The target is ribonuclease VapC from a Chloroflexota bacterium, and the binder is an antibody Fv with a heavy and a light chain, each numbered sequentially from its first residue.

Target sequence: MPNGTPQILVDASYLVALGYPRDRNHEKAKAFTATHETGLLIPDVVLVEAIYNLQRLGGTAAMVRFSNLLAAQTPQFVALSVVDFARAVALMDRYRDAELDFVDCCLTALAERLNITHICTFDRRDFAMIRPLHAEYFDLLP

Starting Fv, the first parent sequence: VH: EVQLQQSGAELVKPGASVKLSCTASGFTITRVQIHWVKQRPEQGLEWIGRIITDNGDTKYDPKFQGKATITADTSSNSAYLQLSSLTSEDTAVYYCSRINLLIGRSYWGQGTLVTVSA VL: DIQMTQSPSSLSASLGGKVTITCKASQDVDLVLAWYQHKPGKGPRLLIHYSDLLPPGIPSRFSGSGSGRDYSFSISNLEPEDIATYYCLQNYGELTFGGGTKLEIK

Modelled complex:
Amino acid sequence: MPNGTPQILVDASYLVALGYPRDRNHEKAKAFTATHETGLLIPDVVLVEAIYNLQRLGGTAAMVRFSNLLAAQTPQFVALSVVDFARAVALMDRYRDAELDFVDCCLTALAERLNITHICTFDRRDFAMIRPLHAEYFDLLP
Amino acid sequence: EVQLQQSGAELVKPGASVKLSCTASGFTITRVQIHWVKQRPEQGLEWIGRIITDNGDTKYDPKFQGKATITADTSSNSAYLQLSSLTSEDTAVYYCSRINLLIGRSYWGQGTLVTVSA
Amino acid sequence: DIQMTQSPSSLSASLGGKVTITCKASQDVDLVLAWYQHKPGKGPRLLIHYSDLLPPGIPSRFSGSGSGRDYSFSISNLEPEDIATYYCLQNYGELTFGGGTKLEIK
């Protein structure tokens, strides 16, 4: 992990806010991204969910526009490993009654392995309840 | 606040080389793309090239291949444009830029005037 | 590489009027297109991104439209501060500027 530059994992709600101009959080997401561009990490499973949701909200045009604009920015992706998947399964079981979904559990597993405590999300309730192994709680942004 | 500060004006002779600097403040020049753009007097903006600071990868407009060399130094938080074999056609203002059209943000240095004069 | 053809190269218009500038790309750029204002002695200013969206602080008298290869930019209610050169820019591939349109106001 690079010294001096904090890393931040993003979830699907954050990416949808960036890519969909009618999202209530669109301007907030753009403003936060403008000051934290180099610190944002996008899990591959999160990207899939975000692009799916953009297509549902604004059709193929929204999906293609977001994807092209993101690709032009040299985004930093992080891939789910087999170890992360096994941890995510354990988290799904632990939080089964809280309706924590697979992608949230994957993001949590990635955060634990990468020693990242900052999460960009607009679904704060889900992440506020999680107690990861590497920190007392997540620092939720913006 | 995000800023790009460029080095001062240069007066150079034909055939020489010059190295221009672009120093970032308000952000770290890691894992970004830095672009260089040429603006000749009464002429348009021309993209010269860019560097991906994560891995040092560069791309250049074919017009500038062999003319321009773009580098970055994360320890000084700076990017550089070197221009070689200068001619009168290289007299221009040179800008560095960080552009992100996904979020509608564009940051430009103040420009560096290079004058090539015998 | 993607070529951007911008028209016209220059314009003259009256205060309070409207002007329209066009850019045609050599291939589809899928709305990854911006419009910039450039004044002497200053860095270029972003006016439009996503083909038709205004960054914060940009007045609504600036507008953009288009898709595929064909894009337009308009300024309504022209003001003296609009004297500048305007450029389209695509970033679907590596950055490419249009040739520019020099706007004069009489």

No laboratory measurement stands behind what follows: the structures and the binding outcomes alike are computational predictions.

The first round paired heavy-chain Tyr107 to Phe, in CDR-H3, with light-chain Tyr50 to Leu, in CDR-L2. In the event of both replacements, affinity for the target was predicted to decrease, so the parent sequence stayed as it was. Heavy-chain Tyr107 had only grazed the target's Ala34, and Phe107 made no lasting contact. Light-chain Tyr50 had lain against the target's Arg65 and Leu69, whereas Leu50 kept only Leu69. A likely reason is that leucine lacks the aromatic ring that had covered Arg65, though the pairing leaves the blame unassigned.

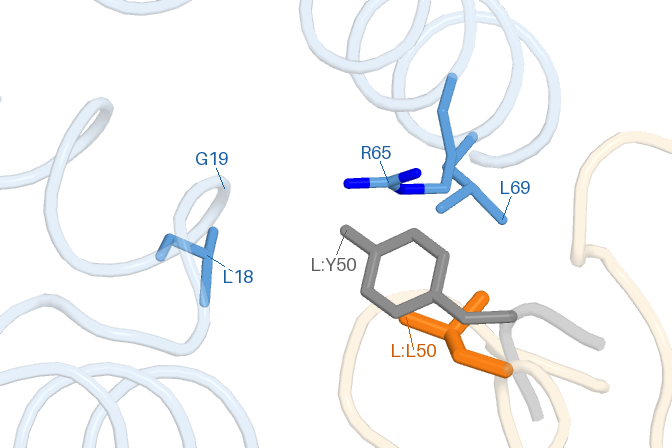
Light-chain Tyr50 to Leu in close-up, with the old side chain gray, the new one orange and the target's residues, including Arg65 and Leu69, blue. Dashes in these pictures mark polar contacts in a single prediction; only those that persist from model to model count as bonds in the text.

The next round changed two heavy-chain residues, Arg31 to Asn in CDR-H1 and Ile52 to Asn in CDR-H2. What this pair produced, where the target was concerned, was predicted to be essentially unaltered binding, and the parent sequence was kept. Arg31 had used its side chain to hydrogen-bond to Gln76 and to the backbone of Thr38, and Asn31 kept only the bond to Gln76. Ile52 had packed against Thr74, which Asn52 scarcely met. The whole pose also moved, and light-chain Leu31 and Leu53 lost their contacts with Arg65 and Pro21. The contacts alone do not explain why so many losses cost so little.

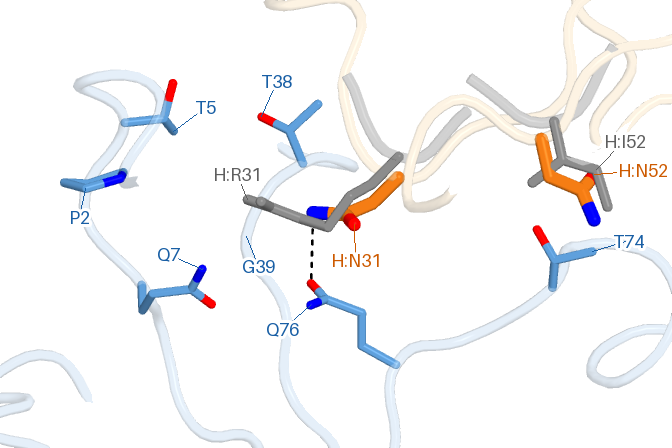
Heavy-chain Arg31 to Asn and Ile52 to Asn, shown with target residues Thr38, Thr74 and Gln76.

Round three combined heavy-chain Leu102 to Phe, in CDR-H3, with light-chain Tyr50 to Phe. The effect of the two replacements on binding was predicted to be strongly negative, and neither was carried forward. Leu102 had sat among the target's Phe66, Leu69 and Leu70, an apolar patch, while light-chain Tyr50 covered Arg65 and Leu69 beside it. The variant could not be placed on the target with any confidence, so its contacts cannot be compared with the old ones. Perhaps the bulkier Phe102 fitted the patch poorly, but the light-chain change could equally be responsible.

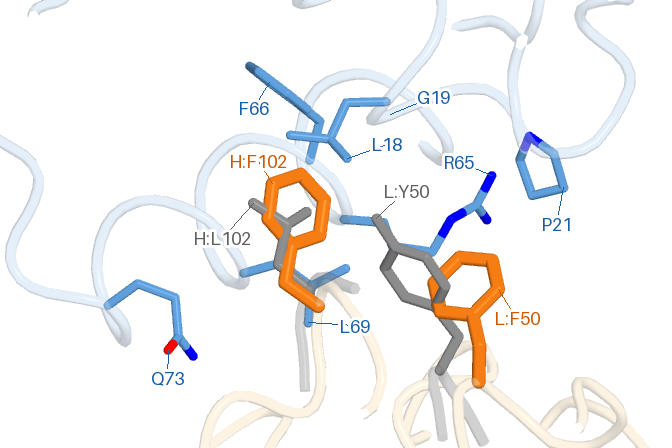
Heavy-chain Leu102 to Phe and light-chain Tyr50 to Phe, shown with target residues Arg65, Phe66 and Leu69.

In round four, heavy-chain Ile52 to Asn returned, this time alongside Gly104 to Asp in CDR-H3. In the event of this pair, affinity for the target was predicted to increase, and both replacements entered the parent sequence. Gly104 had made no steady contact, but Asp104 formed a salt bridge with the target's Lys30, a natural match of opposite charges. Asn52 now packed against Thr38 instead of Thr74. The pose shifted as well: Arg31 left Gln76 and Thr38 to pack on Thr5 and Ile8 and hydrogen-bond to the backbone of Pro6. The new salt bridge is a plausible source of the gain, but no variant tested it alone.

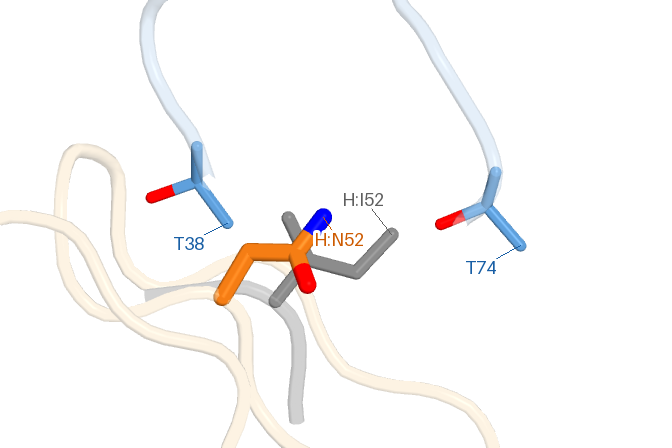
Heavy-chain Ile52 to Asn near target residues Thr38 and Thr74, with the old binder laid onto the new pose.

The following round joined heavy-chain Arg98 to Tyr, in CDR-H3, to light-chain Tyr50 to Glu. What these replacements produced, where the target was concerned, was predicted to be much weaker binding, and the parent sequence stood. Arg98 had formed a salt bridge with Glu37 and a hydrogen bond to the backbone of Ala34. Tyr98 kept a hydrogen bond to Glu37 but lost the charge pairing. On the light chain, Tyr50 had packed on Arg65 and Leu69 and hydrogen-bonded to Asn68. Glu50 gained a salt bridge with Arg65 and lost the other two partners. One inference is that a charged side chain was a poor substitute for the ring against Leu69, even with Arg65 close by. Heavy-chain Arg31 also swung back to Gln76 as the pose moved.

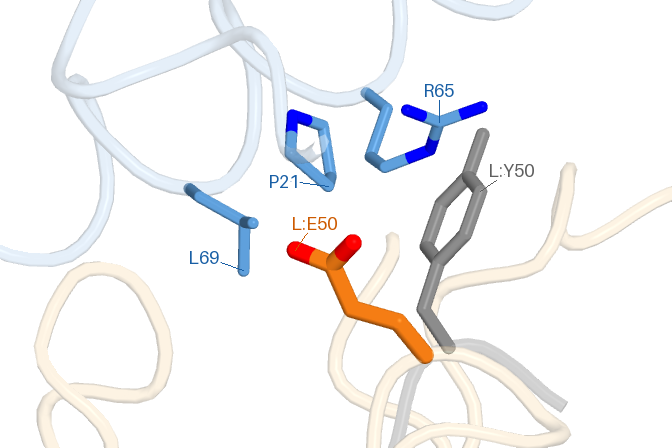
Light-chain Tyr50 to Glu near target residues Arg65 and Leu69, with the old binder laid onto the new pose.

Light-chain Tyr50 to Glu was tried again in the next round, now with heavy-chain Ile99 to Ser in CDR-H3. The effect on binding was predicted to be strongly negative, and the parent sequence did not change. Residue 99 used its backbone to hydrogen-bond to the target's Gln73, and it did so whether it was isoleucine or serine. Glu50 behaved as before, gaining the salt bridge with Arg65 while giving up Leu69 and Asn68. Two poor results with Glu50 make it the common suspect, but each time it had a companion.

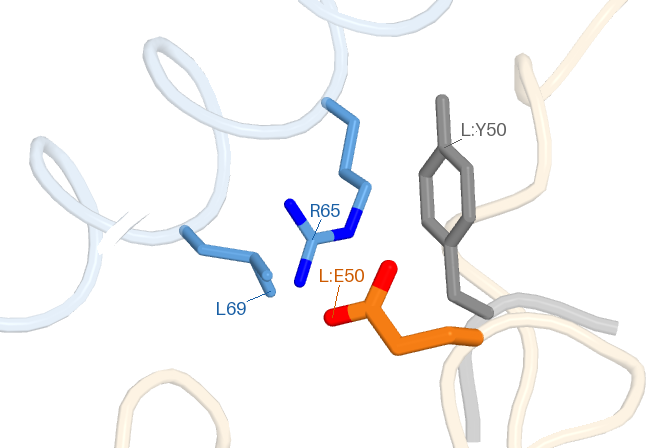
Light-chain Tyr50 to Glu near target residues Arg65 and Leu69, with the old binder laid onto the new pose.

Round seven made two replacements in CDR-H3, heavy-chain Arg98 to Lys and Leu102 to Tyr. In the event of both, affinity for the target was predicted to decrease greatly, and the parent sequence was retained. Lys98 kept the salt bridge with Glu37 and the hydrogen bond to the backbone of Ala34. Tyr102 still touched Leu18, Phe66, Leu69 and Leu70, and added Thr33 and Gln73. Elsewhere, Asp54 lost its contacts with Thr5 and Gly39, and Asn100 its packing on Gln73. These modest losses do not account for so large a fall. A polar hydroxyl brought to an apolar patch may have carried a cost that a list of contacts does not show.

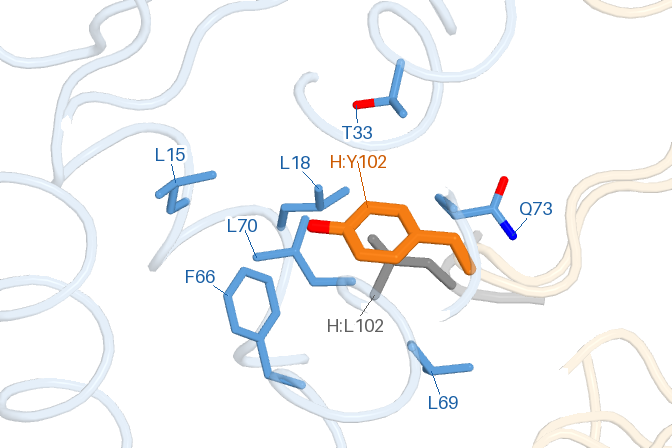
Heavy-chain Leu102 to Tyr, shown with target residues Leu18, Thr33, Phe66, Leu69, Leu70 and Gln73.

The round after that set heavy-chain Ile103 to Gln, in CDR-H3, beside light-chain His49 to Glu, in the framework. What the pair produced, where the target was concerned, was predicted to be weaker binding, so neither was kept. Ile103 had packed on Lys30, Thr33 and Ala34. Gln103 held on to Lys30 and Ala34 and gained a hydrogen bond to the backbone of Lys30, but lost Thr33. Light-chain residue 49 had no steady contact before or after. The likelier explanation is that a polar amide suited this spot less well than a greasy side chain.

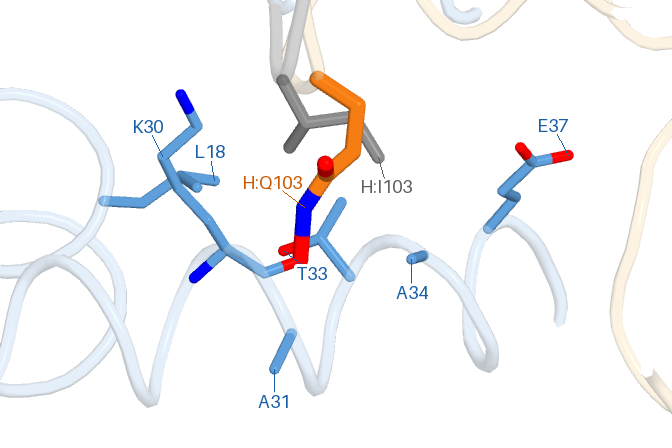
Heavy-chain Ile103 to Gln, shown with target residues Lys30, Thr33 and Ala34.

Round nine replaced two heavy-chain residues in CDR-H1, Arg31 to Asn and Gln33 to Phe. The effect of the pair on binding was predicted to be positive, and both joined the parent sequence. Arg31 had reached Thr5, Pro6, Ile8 and His36; Asn31 instead packed on Thr38 and Gln76 and hydrogen-bonded to Thr74. Gln33 had hydrogen-bonded to Thr74 and, through its backbone, to Glu37. Phe33 packed on Gln73 and Thr74. A broad aromatic ring may have gained more from packing than the amide did from its hydrogen bonds, but the contacts cannot divide the credit between the two positions.

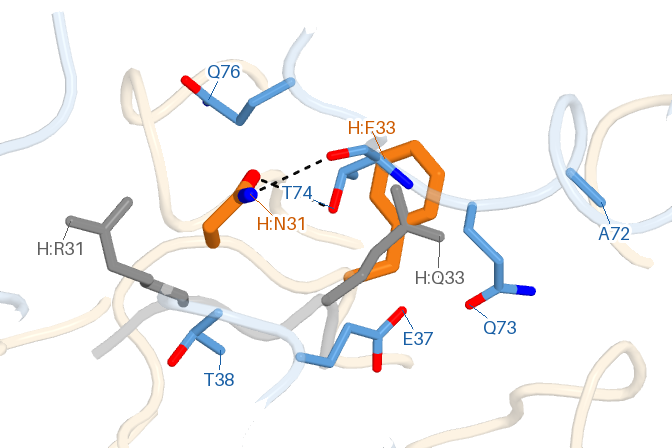
Heavy-chain Arg31 to Asn and Gln33 to Phe near target residues Thr38, Gln73, Thr74 and Gln76, with the old binder laid onto the new pose.

Next came heavy-chain Asn52 to Arg, in CDR-H2, with Leu101 to Phe, in CDR-H3. In the event of these replacements, affinity for the target was predicted to stay about where it was, and the parent sequence was left alone. Asn52 had only brushed Thr74, and Arg52 packed on it properly. Leu101 had lightly touched Leu69 and Gln73, and Phe101 did no more. Thr30 gained a hydrogen bond to Thr38 while Asp54 lost one to Gln76, so the small changes may simply have offset one another.

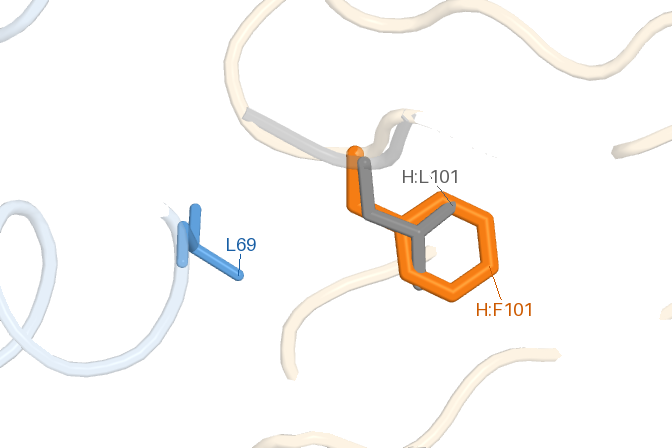
Heavy-chain Leu101 to Phe, shown with target residue Leu69.

Round eleven put heavy-chain Ile103 to Lys together with light-chain Val32 to Leu, in CDR-L1. What they produced, where the target was concerned, was predicted to be far weaker binding, and both were dropped. Ile103 had packed on Leu18, Lys30, Thr33 and Ala34, and light-chain Val32 on Asn68. The modelled variant settled into no trustworthy position, leaving no new contacts to read. Placing a positive charge beside the target's Lys30 is a reasonable suspect, although the light-chain change was never separated from it.

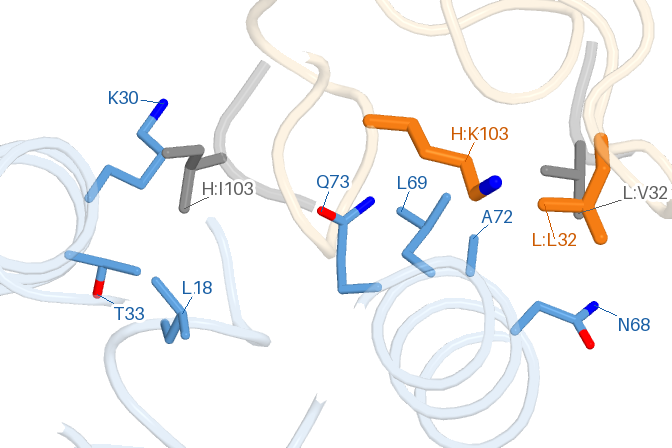
Heavy-chain Ile103 to Lys and light-chain Val32 to Leu near target residues Leu18, Lys30, Thr33 and Asn68, with the variant laid onto the earlier design's pose.

The next round tested heavy-chain Tyr107 to His and light-chain Tyr50 to Pro. The effect on binding was predicted to be negative, and the parent sequence remained. Tyr107 had barely met Ala34, and His107 had no steady partner. Pro50 held Leu69 but lost Arg65, the same loss seen with Leu50. Again the missing ring is a fair inference. The pose also shifted, and heavy-chain Asn31 exchanged Thr74 and Gln76 for Glu37 and Thr38.

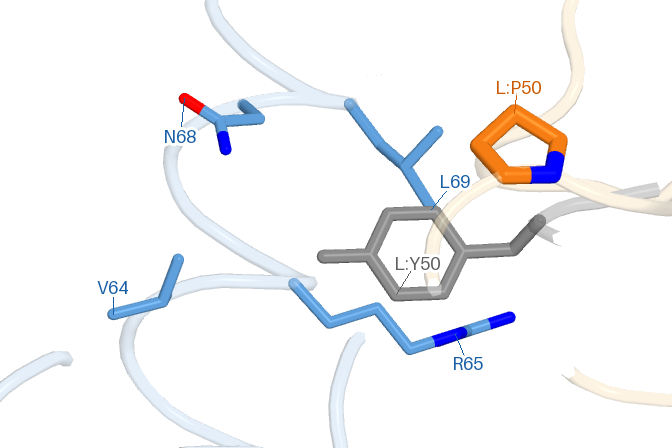
Light-chain Tyr50 to Pro, shown with target residues Arg65, Asn68 and Leu69.

Round thirteen changed heavy-chain Asp54 to Asn, in CDR-H2, and Asn100 to Phe, in CDR-H3. In the event of both, affinity for the target was predicted to stay much the same, so the parent sequence was unchanged. Asp54 had hydrogen-bonded to Gln76, while Asn54 packed on Thr38. Asn100 had hydrogen-bonded to Glu37 and packed on Gln73; Phe100 packed on Ala34 and Glu37. With the pose shifted, Asn31 moved from Thr74 towards Glu37 and Thr38. Contacts were traded rather than clearly won, which fits a level result.

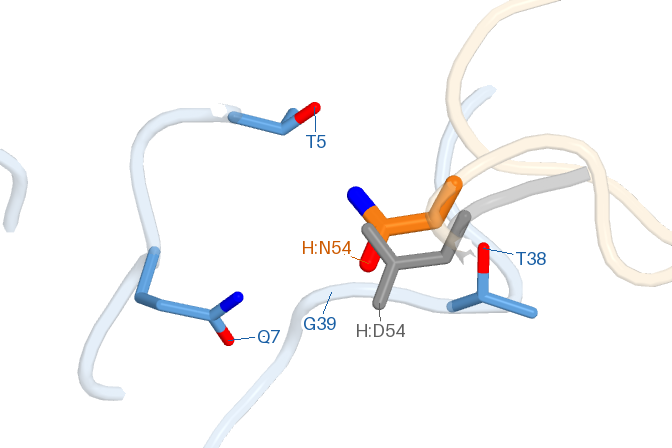
Heavy-chain Asp54 to Asn near target residues Thr5, Thr38 and Gly39, with the old binder laid onto the new pose.

The round that followed took heavy-chain Phe33 back to Gln and changed light-chain Leu53 to Val, in CDR-L2. What this produced, where the target was concerned, was predicted to be weaker binding, and Phe33 and Leu53 both stayed. Phe33 had packed on Gln73 and Thr74, but Gln33 reached only Thr74. Light-chain Leu53 had packed on Arg65, and the shorter Val53 made no steady contact. Asn31 lost its contacts with Thr38 and Thr74 too. Less side-chain surface on the target is the simplest reading, with the two positions still entangled.

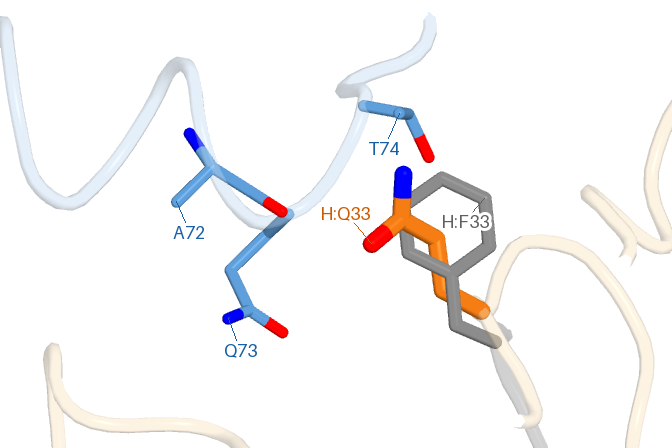
Heavy-chain Phe33 to Gln, shown with target residues Gln73 and Thr74.

Round fifteen introduced heavy-chain Gly26 to Val, in CDR-H1, and Leu102 to Gly. The effect on binding was predicted to be strongly negative, and the parent sequence was kept. Gly26 had just touched Thr35, while Leu102 had packed on Leu18, Phe66, Leu69 and Leu70. No dependable placement emerged for the variant. Glycine has no side chain to fill that apolar patch, which probably mattered, though Val26 may have contributed.

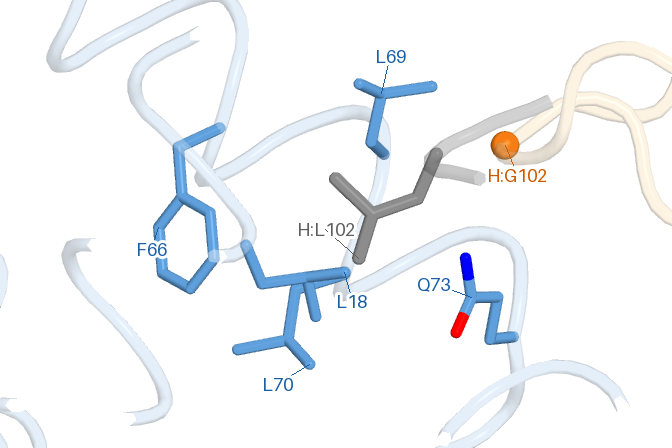
Heavy-chain Leu102 to Gly, shown with target residues Leu18, Phe66, Leu69 and Leu70.

In round sixteen, heavy-chain Asp54 to Tyr was combined with Asn100 to Phe. In the event of this pair, affinity for the target was predicted to increase, and both replacements entered the parent sequence. Phe100 packed on Ala34 and Glu37, just as it had beside Asn54. Tyr54 gave up the hydrogen bond to Gln76, packed on Pro2, Thr5, Thr38 and Gly39, and hydrogen-bonded to the backbone of Thr5. Since Phe100 was present in both rounds, the comparison isolates position 54: tyrosine was predicted to serve better there than asparagine, probably because its large ring covered more of the target's loops.

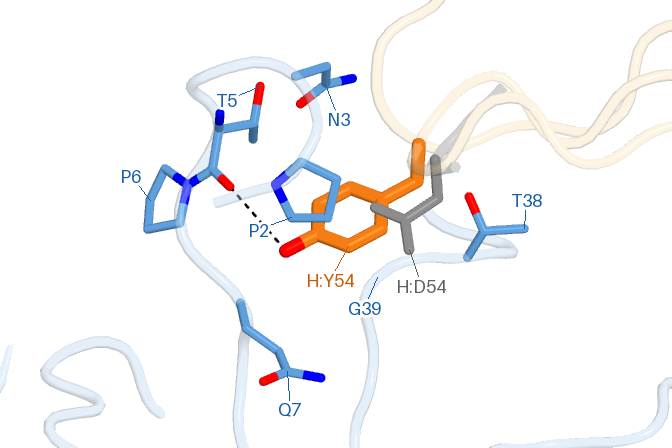
Heavy-chain Asp54 to Tyr near target residues Pro2, Thr5, Thr38 and Gly39, with the old binder laid onto the new pose.

That last parent sequence was the best overall, predicted to bind far better than the starting Fv. It carried six heavy-chain replacements: Arg31 to Asn, Gln33 to Phe, Ile52 to Asn, Asp54 to Tyr, Asn100 to Phe and Gly104 to Asp. The light chain was unchanged.

Final Fv: VH: EVQLQQSGAELVKPGASVKLSCTASGFTITNVFIHWVKQRPEQGLEWIGRINTYNGDTKYDPKFQGKATITADTSSNSAYLQLSSLTSEDTAVYYCSRIFLLIDRSYWGQGTLVTVSA VL: DIQMTQSPSSLSASLGGKVTITCKASQDVDLVLAWYQHKPGKGPRLLIHYSDLLPPGIPSRFSGSGSGRDYSFSISNLEPEDIATYYCLQNYGELTFGGGTKLEIK

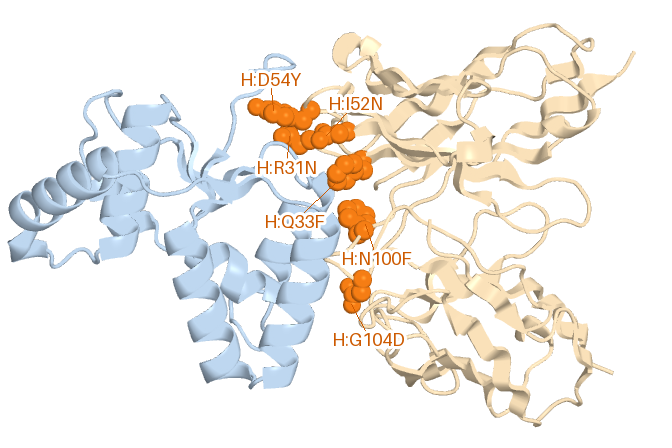
The whole final complex, with the target pale blue, the binder pale orange and the side chains that differ from the start shown as orange spheres.

What, then, did the predictions favor against this target? At the center they favored an apolar heavy-chain residue 102 on Leu18, Phe66, Leu69 and Leu70. Leucine was never bettered there, and Phe, Tyr and Gly each accompanied a large predicted loss. Next to it, Ile103 suited Lys30, Thr33 and Ala34 better than the polar Gln or the charged Lys appeared to, though both came with light-chain changes. Light-chain Tyr50 also looked worth keeping, for Leu, Phe, Glu and Pro all fared worse in company, and none was shown to keep its packing on both Arg65 and Leu69.

Charge called for matching. Asp104 facing Lys30 arrived with a predicted gain, and Arg98 paired with Glu37 in the final model. Lys98 kept that pairing in a round that failed badly, so the salt bridge alone was not enough. Around the rim, the predictions favored aromatic breadth: Tyr54 over the target's Pro2, Thr5, Thr38 and Gly39, and, less certainly, Phe33 on Glu37 and Thr38. Phe100 was compatible with the best design, but its own share is unknown. Position 52 seemed tolerant, since Asn and Arg ranked about alike there.

The things to avoid, on this evidence, are polar or resized side chains at the apolar center, a positive charge beside Lys30, and the loss of light-chain Tyr50. Most replacements were tested in pairs, so single changes at these positions would be the most instructive next experiments.